Edits to a nanobody directed at V-type ATP synthase subunit F

The target was subunit F of the V-type ATP synthase from an Acholeplasmataceae bacterium. Its site combined a glutamate-rich helical surface with largely nonpolar strands, a loop and a helix near the C-terminus.

Target sequence: MDNFPRIAIVGTTDQILLFNTVGIRAFQVKDNQEAERAIAELANRKCKLIFLAEDLYEKIPETIEKYHHLPFPILTVLPIDKETKNIGMAKIKQNVENAIGINLF

Starting nanobody (VHH) sequence: QVQLQESGGGSVQAGGSLRLSCVASGSTSSIYRTDWYRQAPGKQRELVAGIYSDGSTKYGDFVKGRFTISRDNAKNTVYLQMDSLKPEDTAVYYCAALVRVSEYMVPPYWGHGTQVTVSS

Predicted starting complex, target first:
């Protein structure tokens, strides 16, 4: 079976681009409309997990609520603006896979 | 699991003050930040203020020093002191909590909201 789920991150700053180095596809967006479109497209492509940069999360509560009751995509928040240098990106991947019981790669 | 209950809403005249409370219960030790949002009829929900577990705070641009967020850890309560209220502040105010799990947070827990009405 070809499972095309992916882990993605959506945010407004270029700090998220570092996540491409660990297989988390980064989508830098300029405003809330772009964020909503990116999340909807990721959901349509069967993305399983979307990280939201914290600064984006606080701007799109209605968008987040749309997906709260769905099994996928799972939306979660990363505090990358405070912890970018200290984020264990490989650990993030492993902990997520363990916590939700899904092999996302 | 975290449950949130807002209180302290009501009607006041422009220029008046209200203090909102958000009481958290359940697994509260993992709360990373607690926020106040507001939503006026026909408008999108917007951030008013947030307080992090380390005590640091942030505010929406429209606040301009009129509102203050604070926390009483002994009571698991976050407050929003709203001073110099304007009719434009009329909205339902919601408490939201982000809970940390390892390196990330789960989707926010929301309270039920409390109505604030400011008359001219």
């Amino acid at each position: 079976m070809d499972n095309f789920p992916r882990i993605a991150i959506v945010g407004t700053t270029d700090q998220i681009l570092l996540f491409n180095t660990v297989g988390i596809r980064a989508f830098q967006v300029k405003d809330n409309q772009e964020a909503e479109r990116a999340i909807a497209e990721l959901a349509n492509r069967k993305c399983k997990l979307i990280f939201l940069a914290e600064d984006l999360y606080e701007k799109i509560p209605e968008t987040i609520e749309k997906y709260h009751h769905l099994p996928f995509p799972i939306l979660t928040v990363l505090p990358i603006d405070k912890e970018t240098k200290n984020i264990g990106m490989a650990k993030i991947k492993q902990n997520v896979e363990n916590a939700i019981g899904i092999n996302l790669f | 699991q975290v449950q949130l209950q807002e209180s302290g809403g009501g009607s006041v005249q422009a220029g008046g003050s209200l203090r909102l409370s958000c009481v958290a219960s359940g697994s509260t030790s993992s709360i990373y930040r607690t926020d106040w949002y507001r939503q006026a009829p026909g408008k999108q929900r917007e951030l008013v203020a947030g307080i992090y577990s380390d005590g640091s705070t942030k505010y929406g641009d429209f606040v301009k020093g009129r509102f203050t967020i604070s926390r009483d850890n002994a009571k698991n309560t976050v407050y929003l002191q709203m001073d110099s209220l304007k009719p434009e502040d009329t909205a339902v105010y919601y408490c939201a909590a982000l809970v940390r799990v390892s390196e990330y947070m789960v989707p926010p827990y929301w309270g039920h909201g409390t109505q604030v009405t400011v008359s001219s």

Structures and outcomes alike were computed, and nothing was measured in a laboratory. Each candidate was made from and compared with the template, meaning the best design up to that point. All edits were in the binder, within its variable loops CDR1, CDR2 and CDR3.

Candidate 1. M105F replaced a CDR3 methionine that lay against target V77 and P79 and hydrogen bonded through its backbone to T76 and V77. On this prediction, the edit would make binding stronger, and it entered the template. The phenylalanine rested against target L49, I74 and T76, suggesting that an aromatic ring suited the nonpolar strand surface.

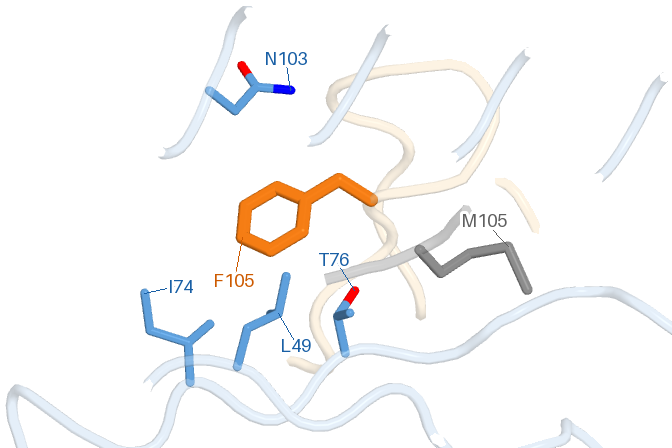
M105F near target L49, I74, T76 and N103, with the old binder laid onto the new pose (old side chain gray, new orange, target residues blue). Here and below, any dashes link polar atoms that lie close in one sampled model; some don't hold up in repeat predictions, and the text doesn't count them.

Candidate 2. V106L/P107R altered the next CDR3 positions. V106 contacted target V77 and made backbone hydrogen bonds to T76 and V77, while P107 grazed L75 and T76. The pair was expected to raise affinity and was carried forward. L106 kept the backbone pairing with V77 and also reached P79, and R107 lay against T76. The longer side chains may have covered the strand better, although neither edit was tested alone.

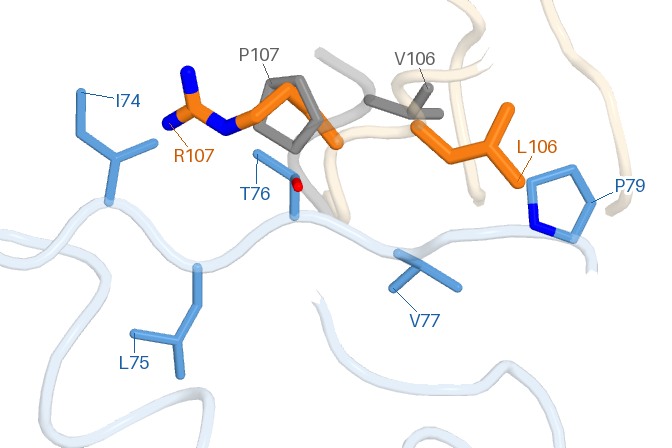
V106L/P107R beside target I74, L75, T76, V77 and P79.

Candidate 3. L98I/L106D changed the CDR3 leucines flanking target V77, of which L98 also touched Y57 and L106 touched P79. Carrying these edits, the binder was severely impaired in predicted binding. No reliable pose emerged, so new contacts could not be assigned. A carboxylate beside valine and proline would plausibly have shed water without gaining a partner.

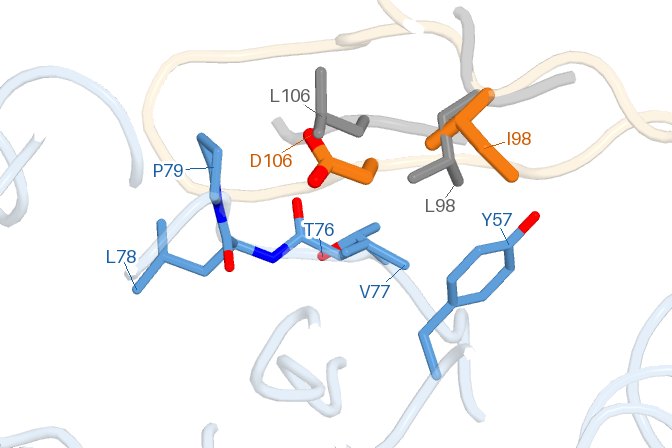
L98I/L106D laid onto the template's pose, with target Y57, T76, V77, L78 and P79.

Candidate 4. K58H replaced the CDR2 lysine that formed a salt bridge with target E58. The variant was predicted to be less able to bind. Histidine only brushed E58, probably because it was too short and too seldom charged to sustain the ion pair.

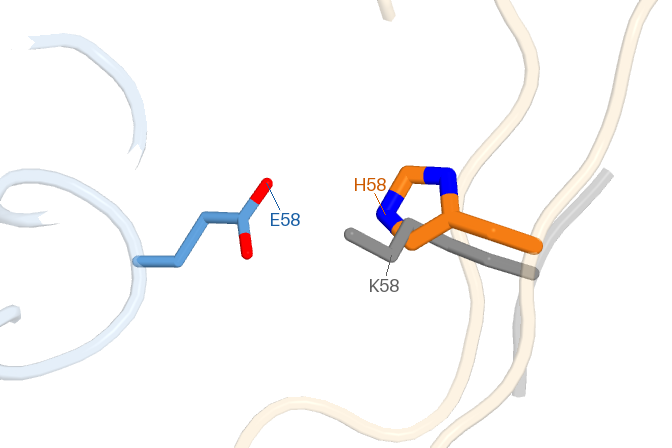
Binder edit K58H beside target E58.

Candidate 5. E103H/L106F changed CDR3 where E103 formed a salt bridge with target K91 and L106 covered V77 and P79. Compared with the template, it produced looser modelled binding. H103 made only a glancing contact with target N95. F106 retained the backbone pairing and P79 but no longer packed against V77. The lost ion pair, a poorer fit of the ring, or both could have been responsible.

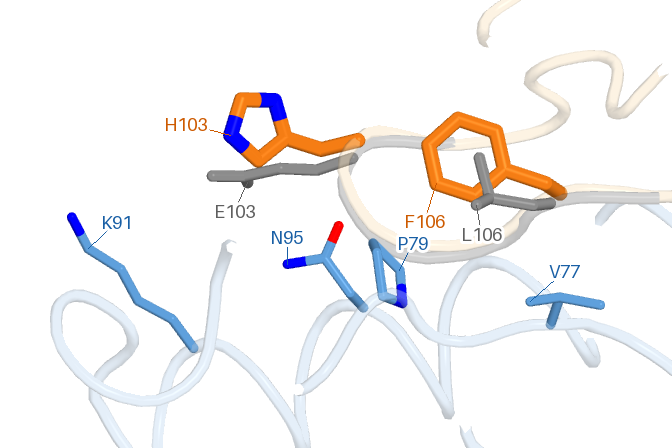
E103H/L106F with target V77, P79, K91 and N95.

Candidate 6. R33H replaced the CDR1 arginine that formed salt bridges with target E54 and E58. By the computation, this edit would make binding much weaker. The binder could not be placed with confidence. Since nothing else was edited, a long, positively charged side chain between these glutamates appeared to be a principal anchor.

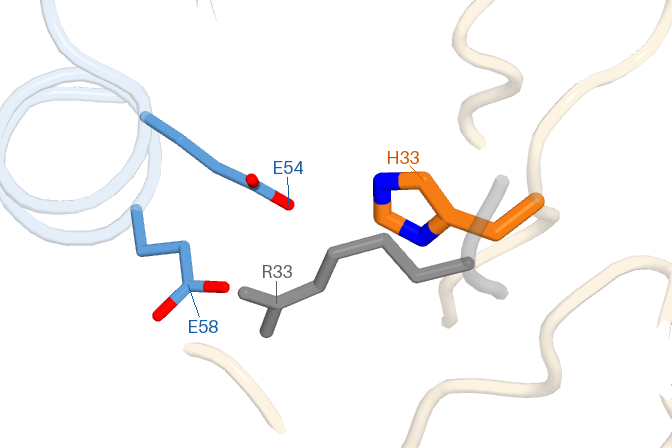
R33H beside target E54 and E58.

Candidate 7. Y32E/R107Q edited CDR1 and CDR3. Y32 hydrogen bonded to target E54 and leaned on E54 and P79, while R107 touched T76. The pair was expected to lower affinity sharply. E32 held no lasting contact, whereas Q107 hydrogen bonded to the backbone of target L75. Losing the ring and bringing a negative charge near E54 was a likely cause, although a cost from R107Q could not be excluded.

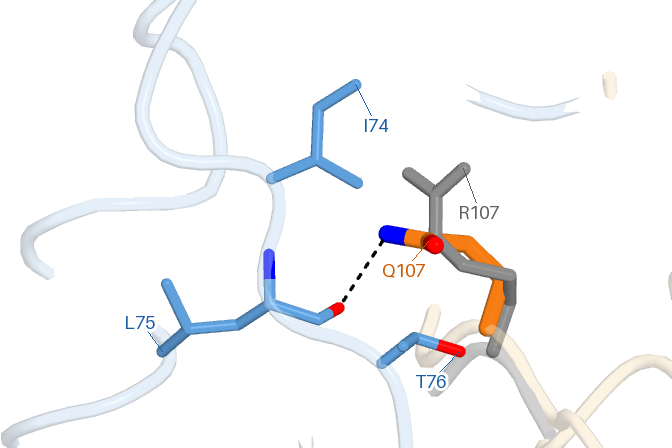
R107Q beside target I74, L75 and T76.

Candidate 8. Y32R placed a positive charge where the tyrosine had met target E54 and P79. Relative to the template, the binder was impaired in computed binding. R32 formed a salt bridge with E54, but the P79 contact disappeared, as did the hydrogen bond from binder Y52 to E54. Complementary charge apparently did not make up for the ring's packing and the disturbance to its neighbours.

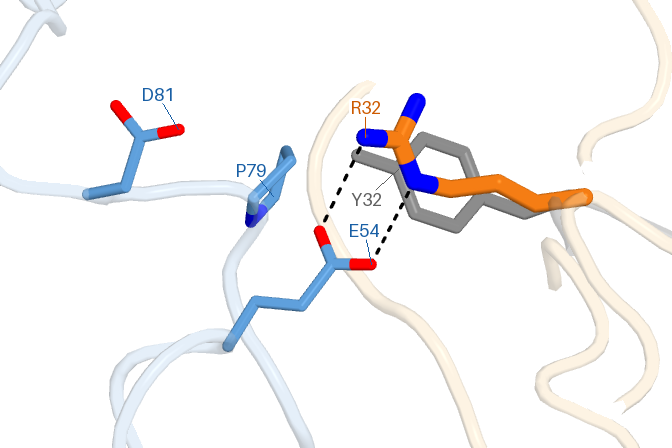
Y32R with target E54, P79 and D81.

Candidate 9. Y32F/Y104F removed the hydroxyls from Y32, the partner of target E54, and from CDR3 Y104, which lay along target I87, K91, I92 and N95. The variant was predicted to leave the binder less able to bind. F32 left E54 and rested on target P79, K82 and E83, while F104 kept only N95. The hydroxyls may have helped position the rings, but their separate effects were unresolved.

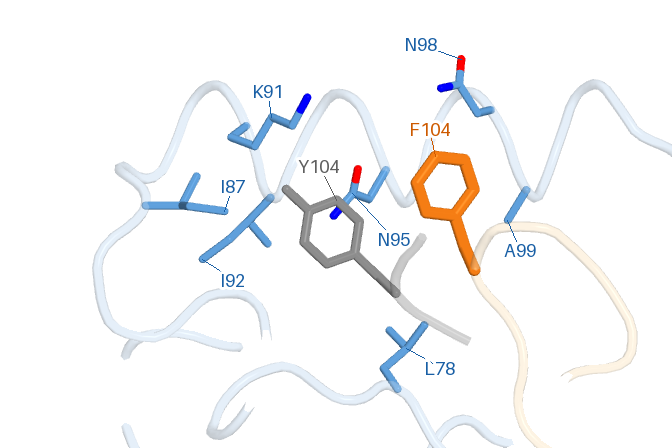
Y104F among target residues including I87, K91, I92 and N95.

Candidate 10. Y32G removed the whole side chain that had engaged target E54 and P79. It produced far looser predicted binding than the template. Glycine had no stable contact, and gains elsewhere, including a hydrogen bond from binder D35 to target Y57, did not compensate. The tyrosine's contacts were probably central, and glycine may also have made CDR1 more flexible.

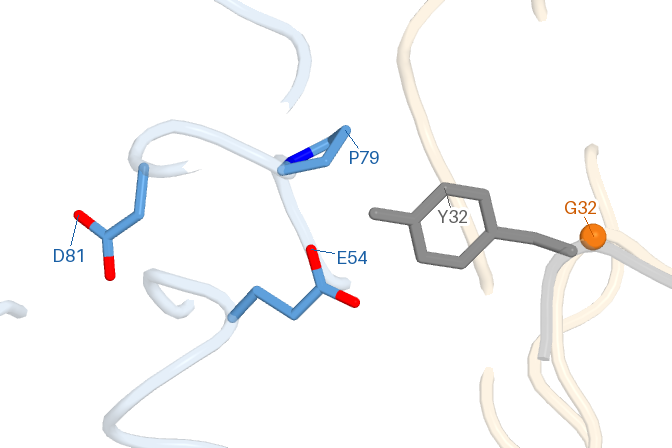
Y32G with target E54, P79 and D81.

Candidate 11. Y32L/L106M changed residues that shared target P79, with Y32 also meeting E54 and L106 meeting V77. On this prediction, the edits would weaken binding greatly. L32 made no persistent contact. M106 touched P79 and hydrogen bonded through its backbone to T76, but lost V77. Nonpolar character alone therefore seemed insufficient at one or both positions.

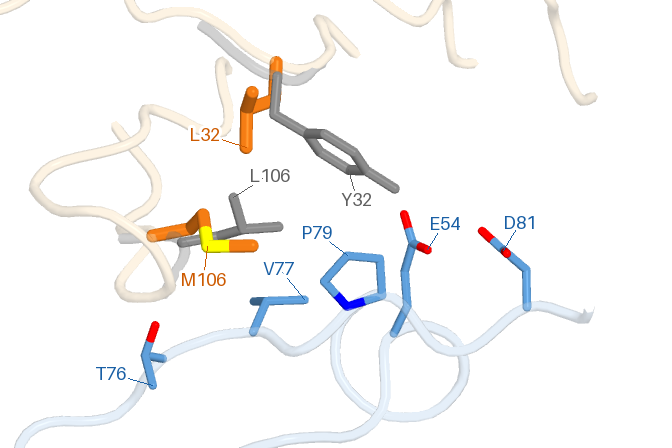
Y32L/L106M with target E54, T76, V77, P79 and D81.

Candidate 12. L106G removed the side chain covering target V77 and P79. The edit was expected to lower affinity. Backbone pairing with V77 survived, but the packing was gone, and binder Y32 also lost E54 and P79. This suggested that the leucine both covered the strand and helped keep CDR1 seated.

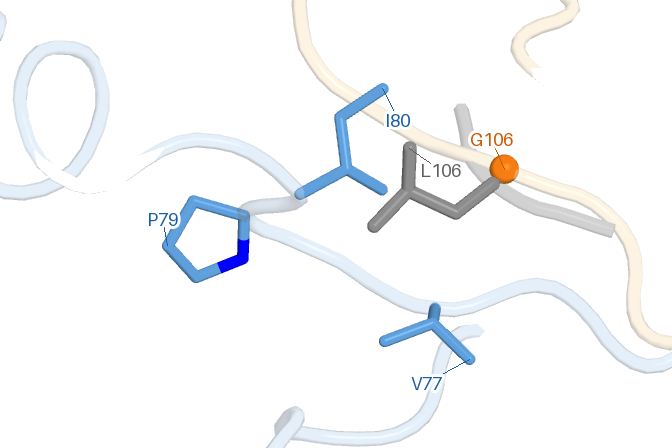
L106G beside target V77, P79 and I80.

Candidate 13. Y104F/L106S altered the tyrosine lying along target I87, K91, I92 and N95 and the leucine over V77 and P79. Carrying both edits, the binder was impaired in modelled binding. F104 retained all of those partners except I92, whereas S106 kept only the backbone pairing with V77. As with glycine, lost packing at position 106 was a plausible cause, though Y104F may have contributed.

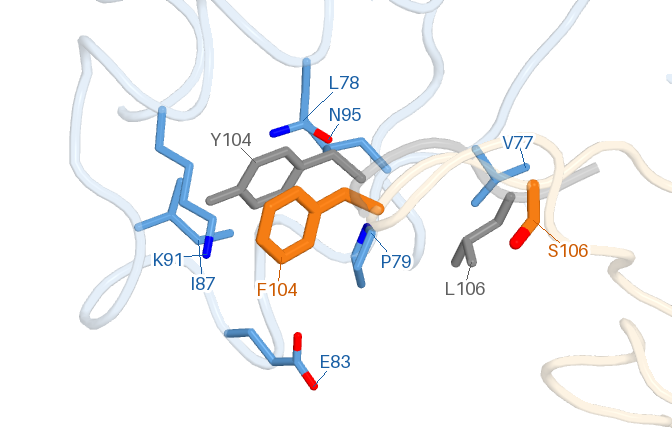
Y104F/L106S with target residues including V77, P79, I87, K91 and N95.

Candidate 14. L98I, this time alone, changed the leucine touching target Y57 and V77. The variant was computed to be less able to bind. Isoleucine touched the same residues, and the small shifts elsewhere offered no clear explanation. The loss was milder than in candidate 3, implying that L106D had added to the damage there.

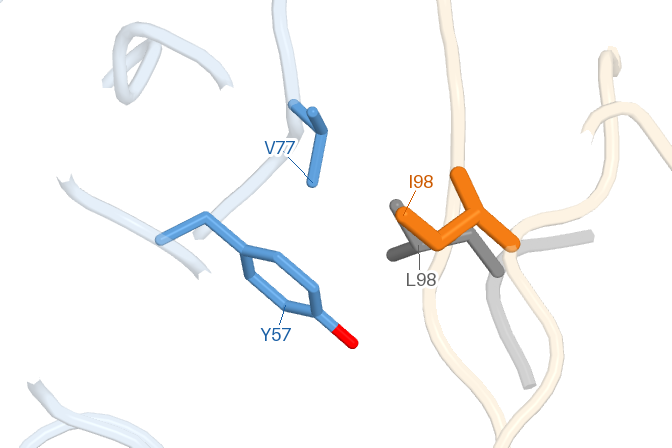
L98I beside target Y57 and V77.

Candidate 15. R33Q/Y104R neutralised the arginine bridging target E54 and E58 and replaced the ring lying along I87, K91, I92 and N95. Against the template, it produced much looser predicted binding. No dependable pose was obtained. Loss of the R33 salt bridges would have been consistent with candidate 6, and R104 might also have been repelled by target K91.

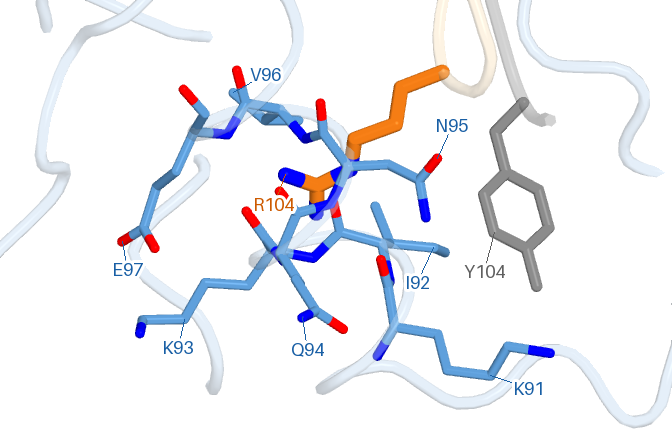
Y104R laid onto the template's pose, with target residues K91 through E97.

Candidate 16. R100W/P108D changed CDR3 where R100 had no lasting target contact and P108 only skimmed target Y57, I64, H68 and L75. By this prediction, the pair would make binding stronger, and both edits joined the template. W100 rested on target P79, while D108 lay against Y57 and H68 and hydrogen bonded to H68. Binder Y104 shifted from target I87 and K91 towards N98 and A99. Engaging underused positions probably explained the gain, which could not be assigned to either edit alone.

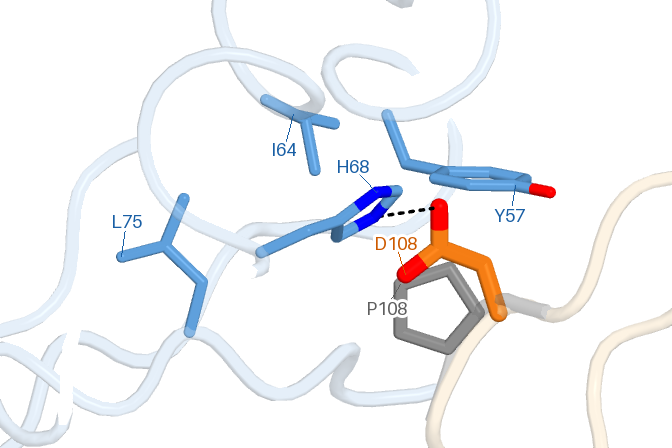
P108D with target Y57, I64, H68 and L75.

Candidate 17. W100D/L106I replaced the tryptophan on target P79 and the leucine that covered V77 and P79 and bonded through its backbone to T76 and V77. The edits were expected to lower affinity greatly. D100 found no steady partner, I106 kept only the T76 bond, and binder Y32 also lost P79. Uncovering the nonpolar patch at V77 and P79 was the likely joint cause.

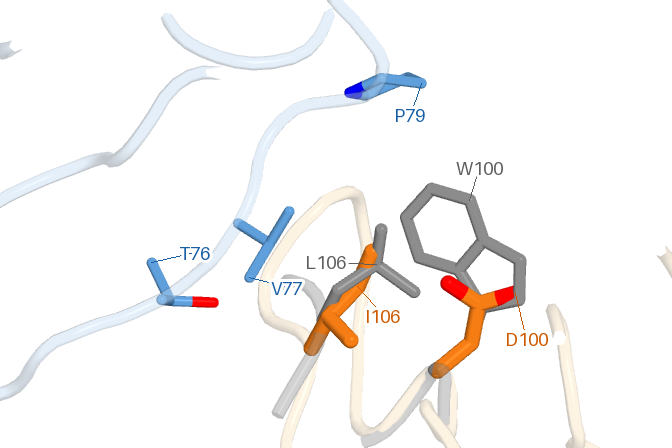
W100D/L106I beside target T76, V77 and P79.

Candidate 18. K58D/Y104R reversed the charge paired with target E58 and replaced the ring now resting on target N95, N98 and A99. With these edits, the binder was heavily impaired in predicted binding. Its position on the target was too uncertain to assign contacts. Repulsion between binder D58 and target E58 was plausible, as was lost aromatic packing, but Y104R was never tested alone.

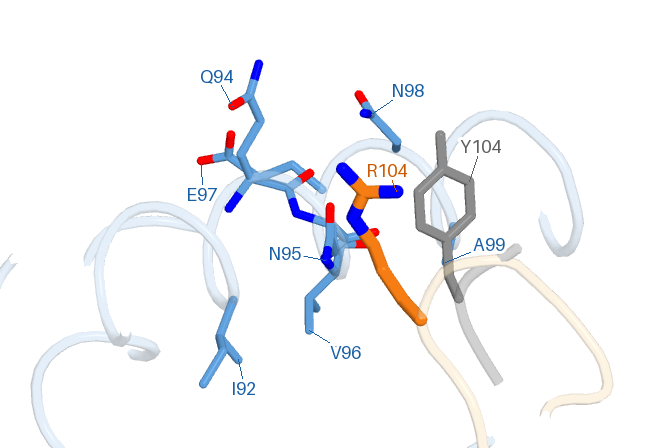
Y104R laid onto the template's pose, with target residues including N95, N98 and A99.

Candidate 19. S102L enlarged a CDR3 serine that only grazed target N103. The variant was predicted to be about as able to bind as the template, and the edit was not kept. Leucine made no consistent contact, suggesting that this side chain contributed little to the interface.

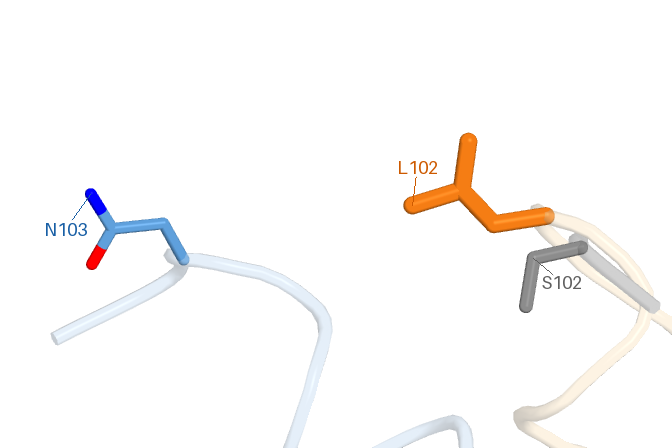
S102L near target N103.

The best design was candidate 16, which carried R100W/M105F/V106L/P107R/P108D. Its predicted binding was far better than that of the starting nanobody, although confidence in the modelled interface was moderate.

Final sequence: QVQLQESGGGSVQAGGSLRLSCVASGSTSSIYRTDWYRQAPGKQRELVAGIYSDGSTKYGDFVKGRFTISRDNAKNTVYLQMDSLKPEDTAVYYCAALVWVSEYFLRDYWGHGTQVTVSS

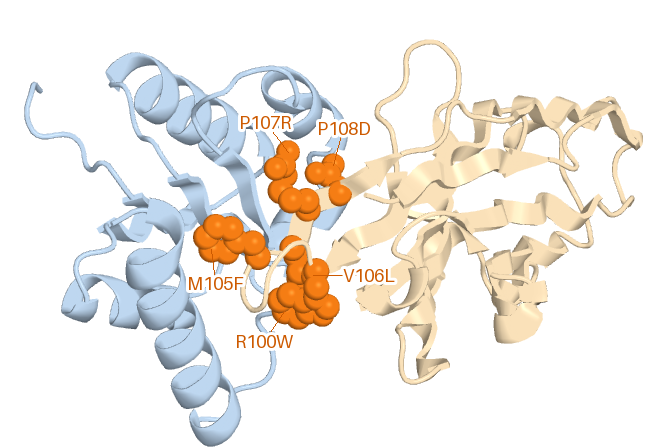
The final complex, with the target pale blue, the binder pale orange and the side chains that differ from the start as orange spheres.

Against the target's acidic surface, the predictions favored long, positively charged side chains at specific binder positions: R33 reaching E54 and E58, and K58 reaching E58. Binder position 32 instead called for tyrosine, which combined a hydrogen bond to target E54 with packing on P79. Binder Y52 and the framework residues Y37, Q39, R45, L47 and W110 also met the target between E54 and E65, but were never varied.

Along the target's strands and adjoining helices, the predictions favored a CDR3 that paired its backbone with target V77 and supplied well-fitted nonpolar side chains. These were leucines at 98 and 106 around V77, and phenylalanine at 105, which ended against target F51, A99 and N103. On the evidence of paired edits only, they also favored binder W100 on target P79, Y104 on the C-terminal helix, R107 on T76 and D108 hydrogen bonded to H68. They disfavored removing the positive charge at binder positions 33 or 58, replacing Y32, putting isoleucine at 98 and shrinking L106. Acidic side chains facing the target's glutamates or its V77 and P79 patch, though tested only alongside other edits, always accompanied large predicted losses.